Tuning a minibinder against a PIN domain protein

The target was a putative nucleic acid-binding protein containing a PIN domain. The site was a largely helical surface with adjoining loops and a little strand, where hydrophobic side chains lay among charged and polar ones.

Target sequence: MASFTLDTDIVIEVLRGNEKVIKKMNNLPLETYICITGLTVYELYKGTSFIGERQREQEVEEFIEHVEVFQLDEDIEKRAGKIYADLRKNGELISDADILIAATVLDNDSVLVTNNIDHFKRIKNLKIENWL

Starting design, an 87-residue minibinder: NYSEEALREFYEAEELVSEKLEEAREDDDDDAEDYVEDIEEELDELYERFIETYKKLKEETGDDDEAKEEAFKFVILRFLLIKFMLR

Folding the sequences together gives this model.
Amino acid sequence: MASFTLDTDIVIEVLRGNEKVIKKMNNLPLETYICITGLTVYELYKGTSFIGERQREQEVEEFIEHVEVFQLDEDIEKRAGKIYADLRKNGELISDADILIAATVLDNDSVLVTNNIDHFKRIKNLKIENWL
Amino acid sequence: NYSEEALREFYEAEELVSEKLEEAREDDDDDAEDYVEDIEEELDELYERFIETYKKLKEETGDDDEAKEEAFKFVILRFLLIKFMLR
Repeated sequence: MASFTLDTDIVIEVLRGNEKVIKKMNNLPLETYICITGLTVYELYKGTSFIGERQREQEVEEFIEHVEVFQLDEDIEKRAGKIYADLRKNGELISDADILIAATVLDNDSVLVTNNIDHFKRIKNLKIENWL
Repeated sequence: NYSEEALREFYEAEELVSEKLEEAREDDDDDAEDYVEDIEEELDELYERFIETYKKLKEETGDDDEAKEEAFKFVILRFLLIKFMLR
């Protein structure tokens, strides 16, 4: 089954009701897995906890209930370390969060959906799409 | 039960469409009316694709009840996303 993993900025656009992103998602075959990483879950709740609005938190909870959540494990963490070393060696570092997202997507053979194409293109073998 | 949840999400999306169409028509806002009608059409198409996905899963598994439950599971997110576009 095809799997697409949304980065946090894409999920925020979904929660805002972005027509372009939602129509793209809804045009995929229904059995397509829509996924996020555990790091994205943390980032979403970090945002809603800072704002403190119960309605926004409920929207996040509702969305998360209906997607697959890929959790970190030691194999993903090892891969992230290797990605970091390669990017540092080449002077192309990106954030730790983005490295962990990329490692998770690679380990799950998923396609990363992001608006940050230039950052993630630096990572070998990562399949990337931009739905914005 | 995925079928109950899917039907609830579908019904809520249909109600929101109806409300937004009434608002657009009362305001004589043709652009808003066209936008909501496009979403209504997308919602109808999504239901038809649910049926197609159910038939595909039934063929693959040979289990009618399992195929329905999986198809409903997949469609819940899509109905929810329709609602996000109208909020």

All structures and binding effects here were computed, not measured, and may be mistaken.

The binder's third helix initially lay across target V14, L15, I22, M25, I34, F63 and H66, while its second helix met target E19, K23 and the stretch from N26 to E31. Each trial made one or more substitutions in the running best, beginning with the starting design.

Trial 1. Variant T53->V was predicted to bind about as well as the running best. In the binder's second helix, threonine had rested against target L30, and valine kept that contact while also reaching target E31. Replacing a hydroxyl with a methyl beside a leucine brought no evident advantage, so T53 stayed.

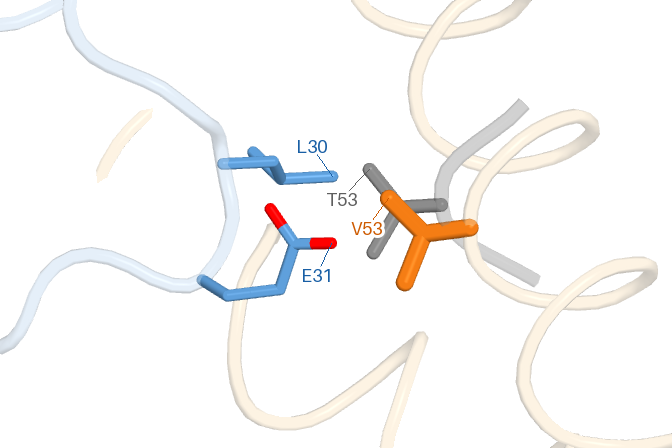
T53->V beside target L30 and E31, with the old side chain gray, the new one orange and target residues blue. Only one of the repeated predictions is pictured each time, with dashes for its possible hydrogen bonds; the description keeps to bonds found in a majority of the models.

Trial 2. R87->Q had essentially no effect on predicted binding. The binder's terminal arginine had formed salt bridges with target E59 and E62, whereas neutral glutamine only grazed E59. Exposed charge pairs compete with water, which may explain why these were dispensable. R87 was retained.

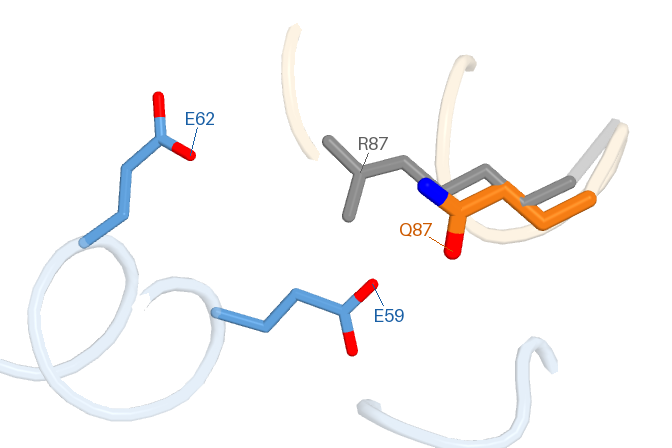
R87->Q with target E59 and E62.

Trial 3. Judged against the running best, R49->E conferred no appreciable change in modelled binding. From the second helix, arginine had hydrogen-bonded to the backbone of target N26 and L28 and leaned on N27 and L30. Glutamate stayed against L30 and bonded to its backbone instead. The loop apparently accommodated either charge, and R49 remained.

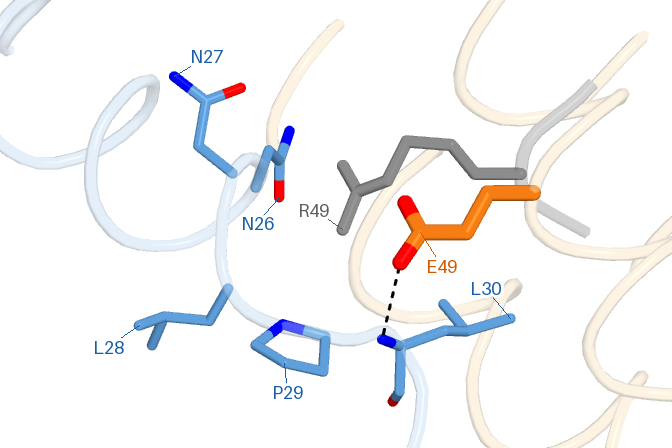
R49->E along target N26 through L30.

Trial 4. Carrying I76->Q, the binder was about unchanged in predicted binding. Both side chains at this third-helix position lay against target H66, suggesting that the contact did not need a hydrophobic partner. Elsewhere, binder E5 lost its hydrogen bond to H66, and binder E42 replaced D38 in a salt bridge with target K23. The substitution was not kept.

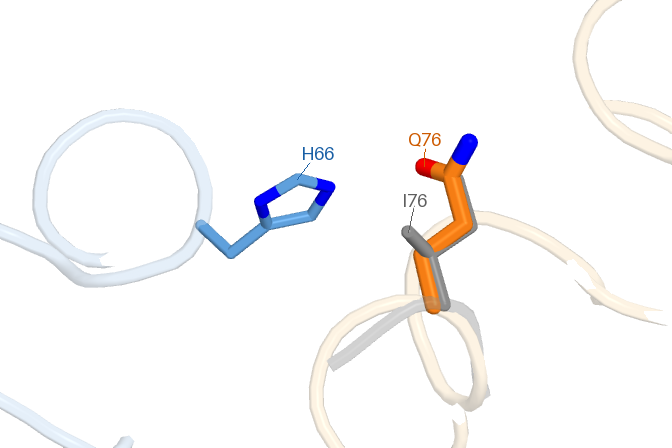
I76->Q next to target H66.

Trial 5. The computed change in binding for Y35->E + I76->K was negligible. In the second helix, a tyrosine resting on target E19 became a glutamate that put like charges close together. Lysine at 76 maintained the contact with target H66. Both positions seemed tolerant, although opposing effects could have cancelled, and neither substitution was kept.

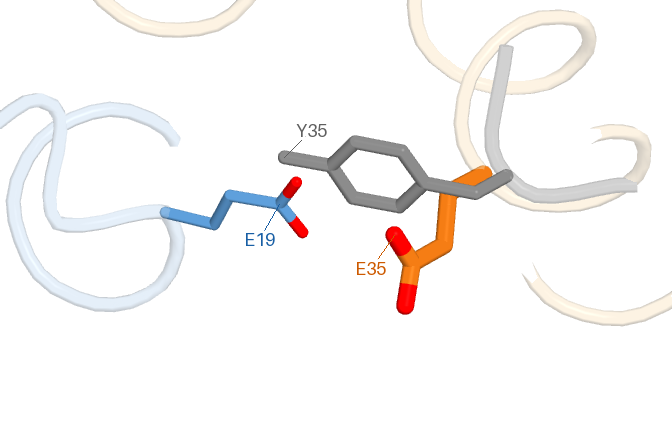
Y35->E near target E19.

Trial 6. Variant L81->A behaved as an improved binder in the predictions. Leucine in the third helix had touched target I22 and M25, while alanine touched only I22. However, binder L77 now reached M25, binder M85 reached target G17, and binder R78 rearranged its hydrogen bonds to the target loop. Removing bulk plausibly let the helix settle more snugly. This variant became the running best.

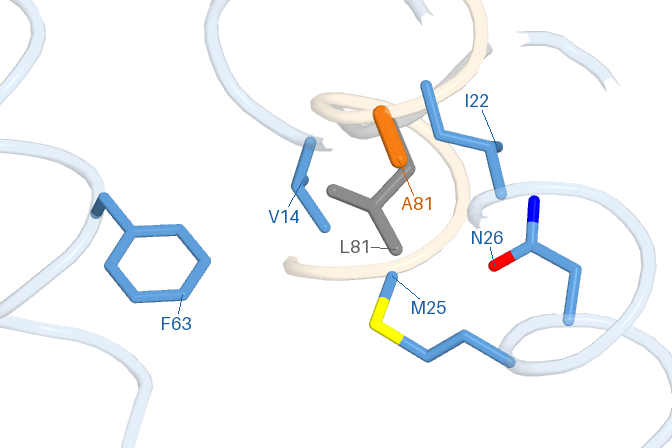
L81->A among target V14, I22, M25, N26 and F63.

Trial 7. F74->M + I76->H improved predicted binding. Phenylalanine in the third helix had covered target L30, E31 and Y33, whereas methionine merely brushed L30. Histidine kept the contact with target H66 and added a hydrogen bond to it. Binder V75 also met L30, and binder R78 regained its bonds to the backbone of target N26 and L28. The histidine bond may have helped, but neither substitution was tested alone. Both were carried forward.

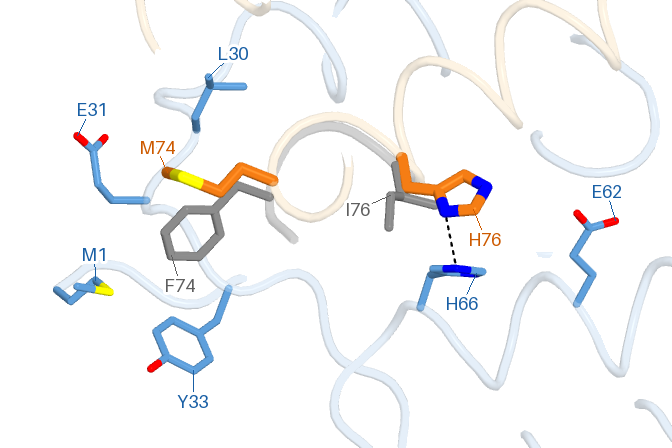
F74->M + I76->H with target L30, E31, Y33 and H66.

Trial 8. Relative to the running best, A81->K conferred greatly diminished predicted binding. Alanine had sat against target I22, but with lysine the complex could not be modelled reliably, so no new contacts could be assigned. A long, charged side chain probably suited this tight hydrophobic spot poorly. A81 stayed.

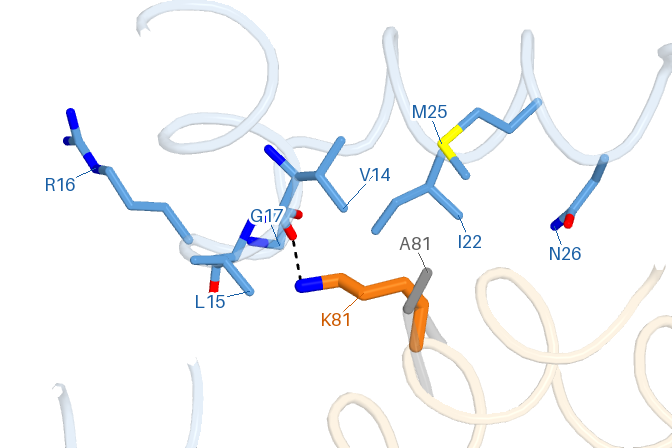
A81->K with target V14, L15, I22 and M25.

Trial 9. With E42->W, the binder was impaired in modelled binding. Glutamate in the second helix had lain against target K23, and tryptophan did the same without gaining another partner. The hydrogen bond from binder R78's backbone to target N26 disappeared. The rigid, bulky ring may have disturbed the neighbouring fit, and it was rejected.

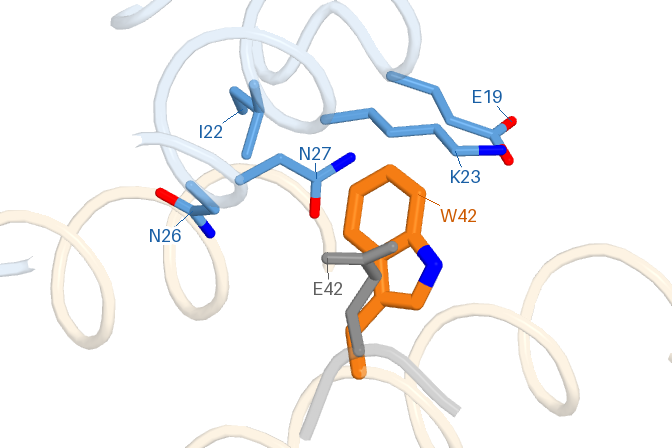
E42->W near target E19, I22, K23 and N26.

Trial 10. The predicted change for A81->L was a large decrease in binding. The restored leucine touched target I22, M25 and F63, a broader reach than alanine's. Yet the contacts of binder L77 with M25, binder M85 with target G17 and binder R78's backbone with target N26 all vanished. These had arrived with alanine in trial 6, supporting the inference that a larger residue propped the helix away from its partners. A81 was retained.

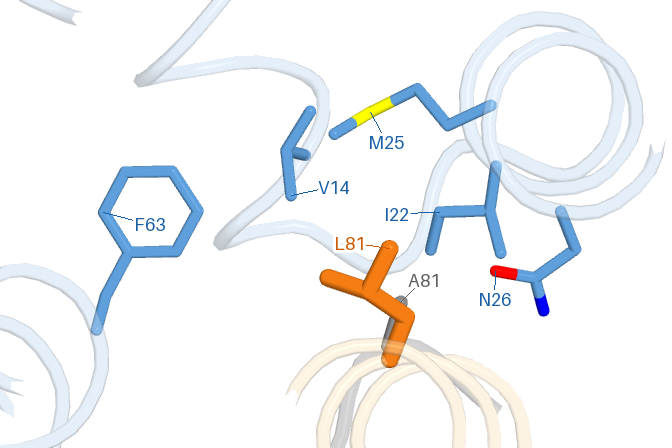
A81->L among target V14, I22, M25, N26 and F63.

Trial 11. Variant L80->T behaved as a severely compromised binder in the calculations. Both residues at this third-helix position touched target E62, and binder E9 now sat near that like charge. The contacts did not readily explain so large a loss, although threonine offers less nonpolar surface and favors helices less than leucine does. L80 stayed.

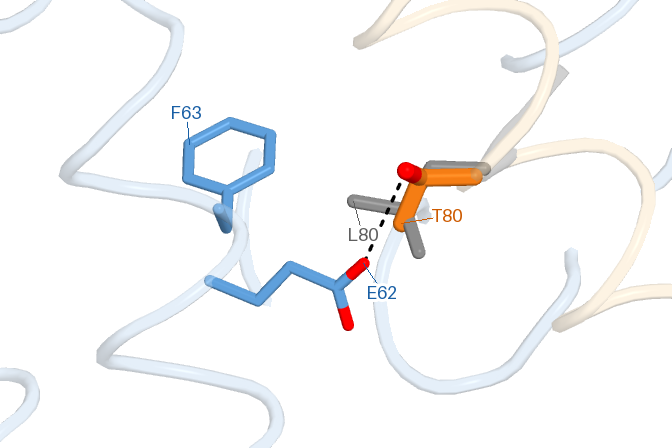
L80->T beside target E62 and F63.

Trial 12. R49->L left predicted binding much as it was. Leucine preserved the contact with target L30 but could not make arginine's hydrogen bonds to the backbone of target N26 and L28. Binder V75 also lost touch with L30. Together with trial 3, this suggested that those bonds contributed little. The running best stood.

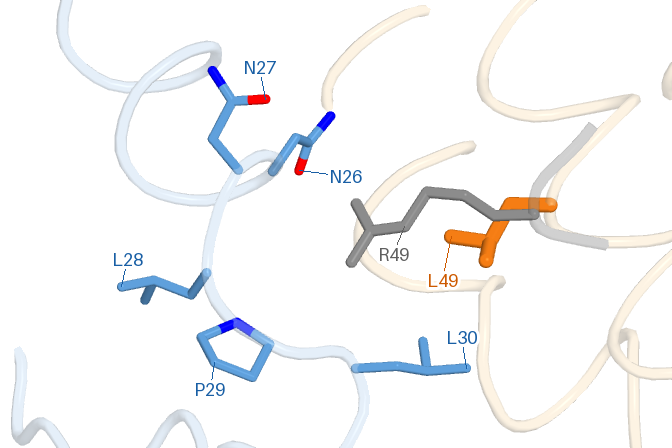
R49->L along target N26 through L30.

Trial 13. Judged against the running best, R87->P conferred diminished modelled binding. Arginine had by now been hydrogen-bonding to the backbone of target L15 and pairing with E59, despite the nearby positive charge of target R56. Proline made no lasting contact. Since glutamine had been tolerated in the starting design, the cost may have come from proline's constrained backbone or from losing the newer bond to L15. R87 remained.

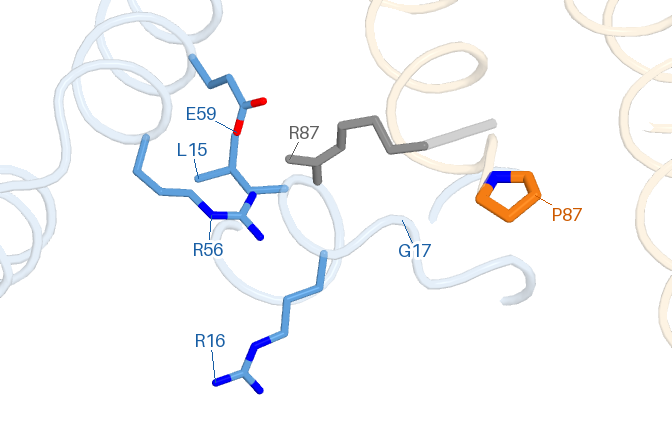
R87->P with target L15, R56 and E59.

Trial 14. Carrying R49->K + L77->F, the binder was greatly impaired in predicted binding. Lysine kept target L30 but lost the bonds to the loop backbone. In the third helix, leucine had nestled among target M25, I34, F63, H66 and V67. Phenylalanine retained M25 and I34, swung toward L28 and Y33, and made a backbone-to-backbone hydrogen bond with H66. The whole binder shifted, and its second helix lost contacts with target E19 and K23. Given the earlier tolerance at 49, an oversized ring at 77 was the likelier cause, though it was not isolated. Neither substitution was kept.

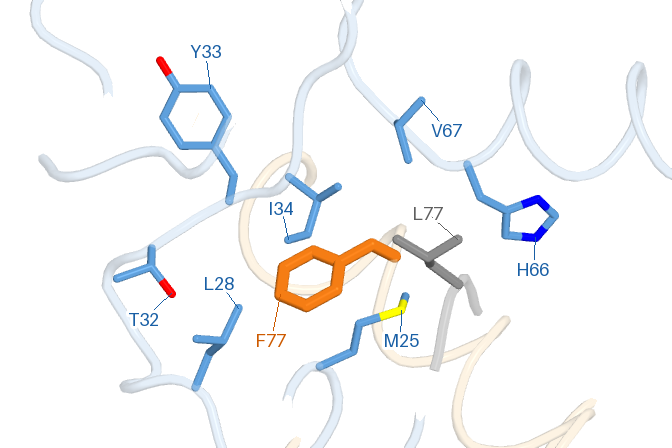
L77->F among target M25, L28, Y33, I34, H66 and V67.

Trial 15. For E42->M, the computed change in binding was an increase. Methionine maintained glutamate's contact with target K23 and extended to target I22. Its slender, flexible, nonpolar side chain could plausibly follow the lysine's hydrocarbon stem to the isoleucine, which tryptophan had not reached. This variant became the running best.

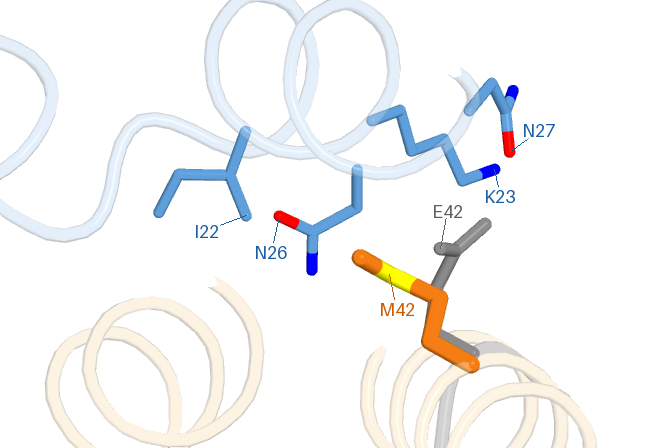
E42->M beside target I22, K23, N26 and N27.

Trial 16. Variant M42->L + I82->T was predicted to be a much poorer binder. Branched leucine retained target K23 but lost I22. In the third helix, isoleucine had only skimmed target N26, and threonine formed a hydrogen bond to it. The shorter reach at 42 or the added polarity at 82 could have been responsible, and the trial did not separate them. Both were discarded.

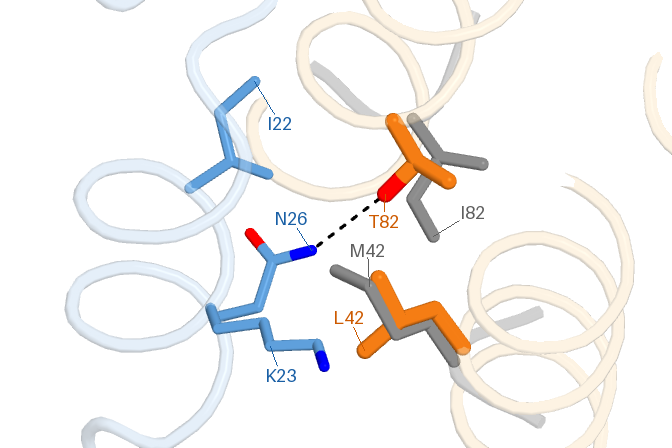
M42->L + I82->T with target I22, K23 and N26.

The overall best was the design from trial 15, carrying E42->M + F74->M + I76->H + L81->A. It was predicted to bind far better than the starting design, and its interface was modelled with confidence.

Final sequence: NYSEEALREFYEAEELVSEKLEEAREDDDDDAEDYVEDIEEMLDELYERFIETYKKLKEETGDDDEAKEEAFKMVHLRFLAIKFMLR

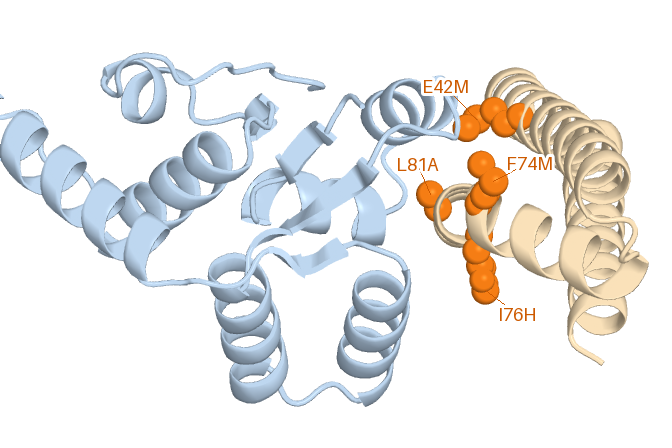
The final complex, with the target pale blue, the binder pale orange and side chains that differ from the start shown as orange spheres.

For this target, the predictions favored a closely seated third helix, with a small alanine at binder position 81 against target I22, leucine at 77 in the hydrophobic patch around target M25, I34 and F63, and leucine at 80 beside target E62 and F63. Methionine was the preferred residue at binder position 42, spanning target I22 and K23. Binder M74 and H76 were favored as a pair, facing target L30 and H66 respectively. Binder R78 bonded to the target loop backbone, while binder F84 and M85 covered target V14, L15 and I22, although these three positions were never varied.

Binder positions 49 and 53 accepted other side chains without predicted gain, and 87 accepted glutamine. The predictions argued against leucine or lysine at 81, threonine at 80, tryptophan at 42 and proline at 87. They also disfavored phenylalanine at 77, and leucine at 42 with threonine at 82, on the less certain evidence of paired substitutions. Overall, they favored side chains sized to let their neighbours reach the target over those that simply made more contacts of their own.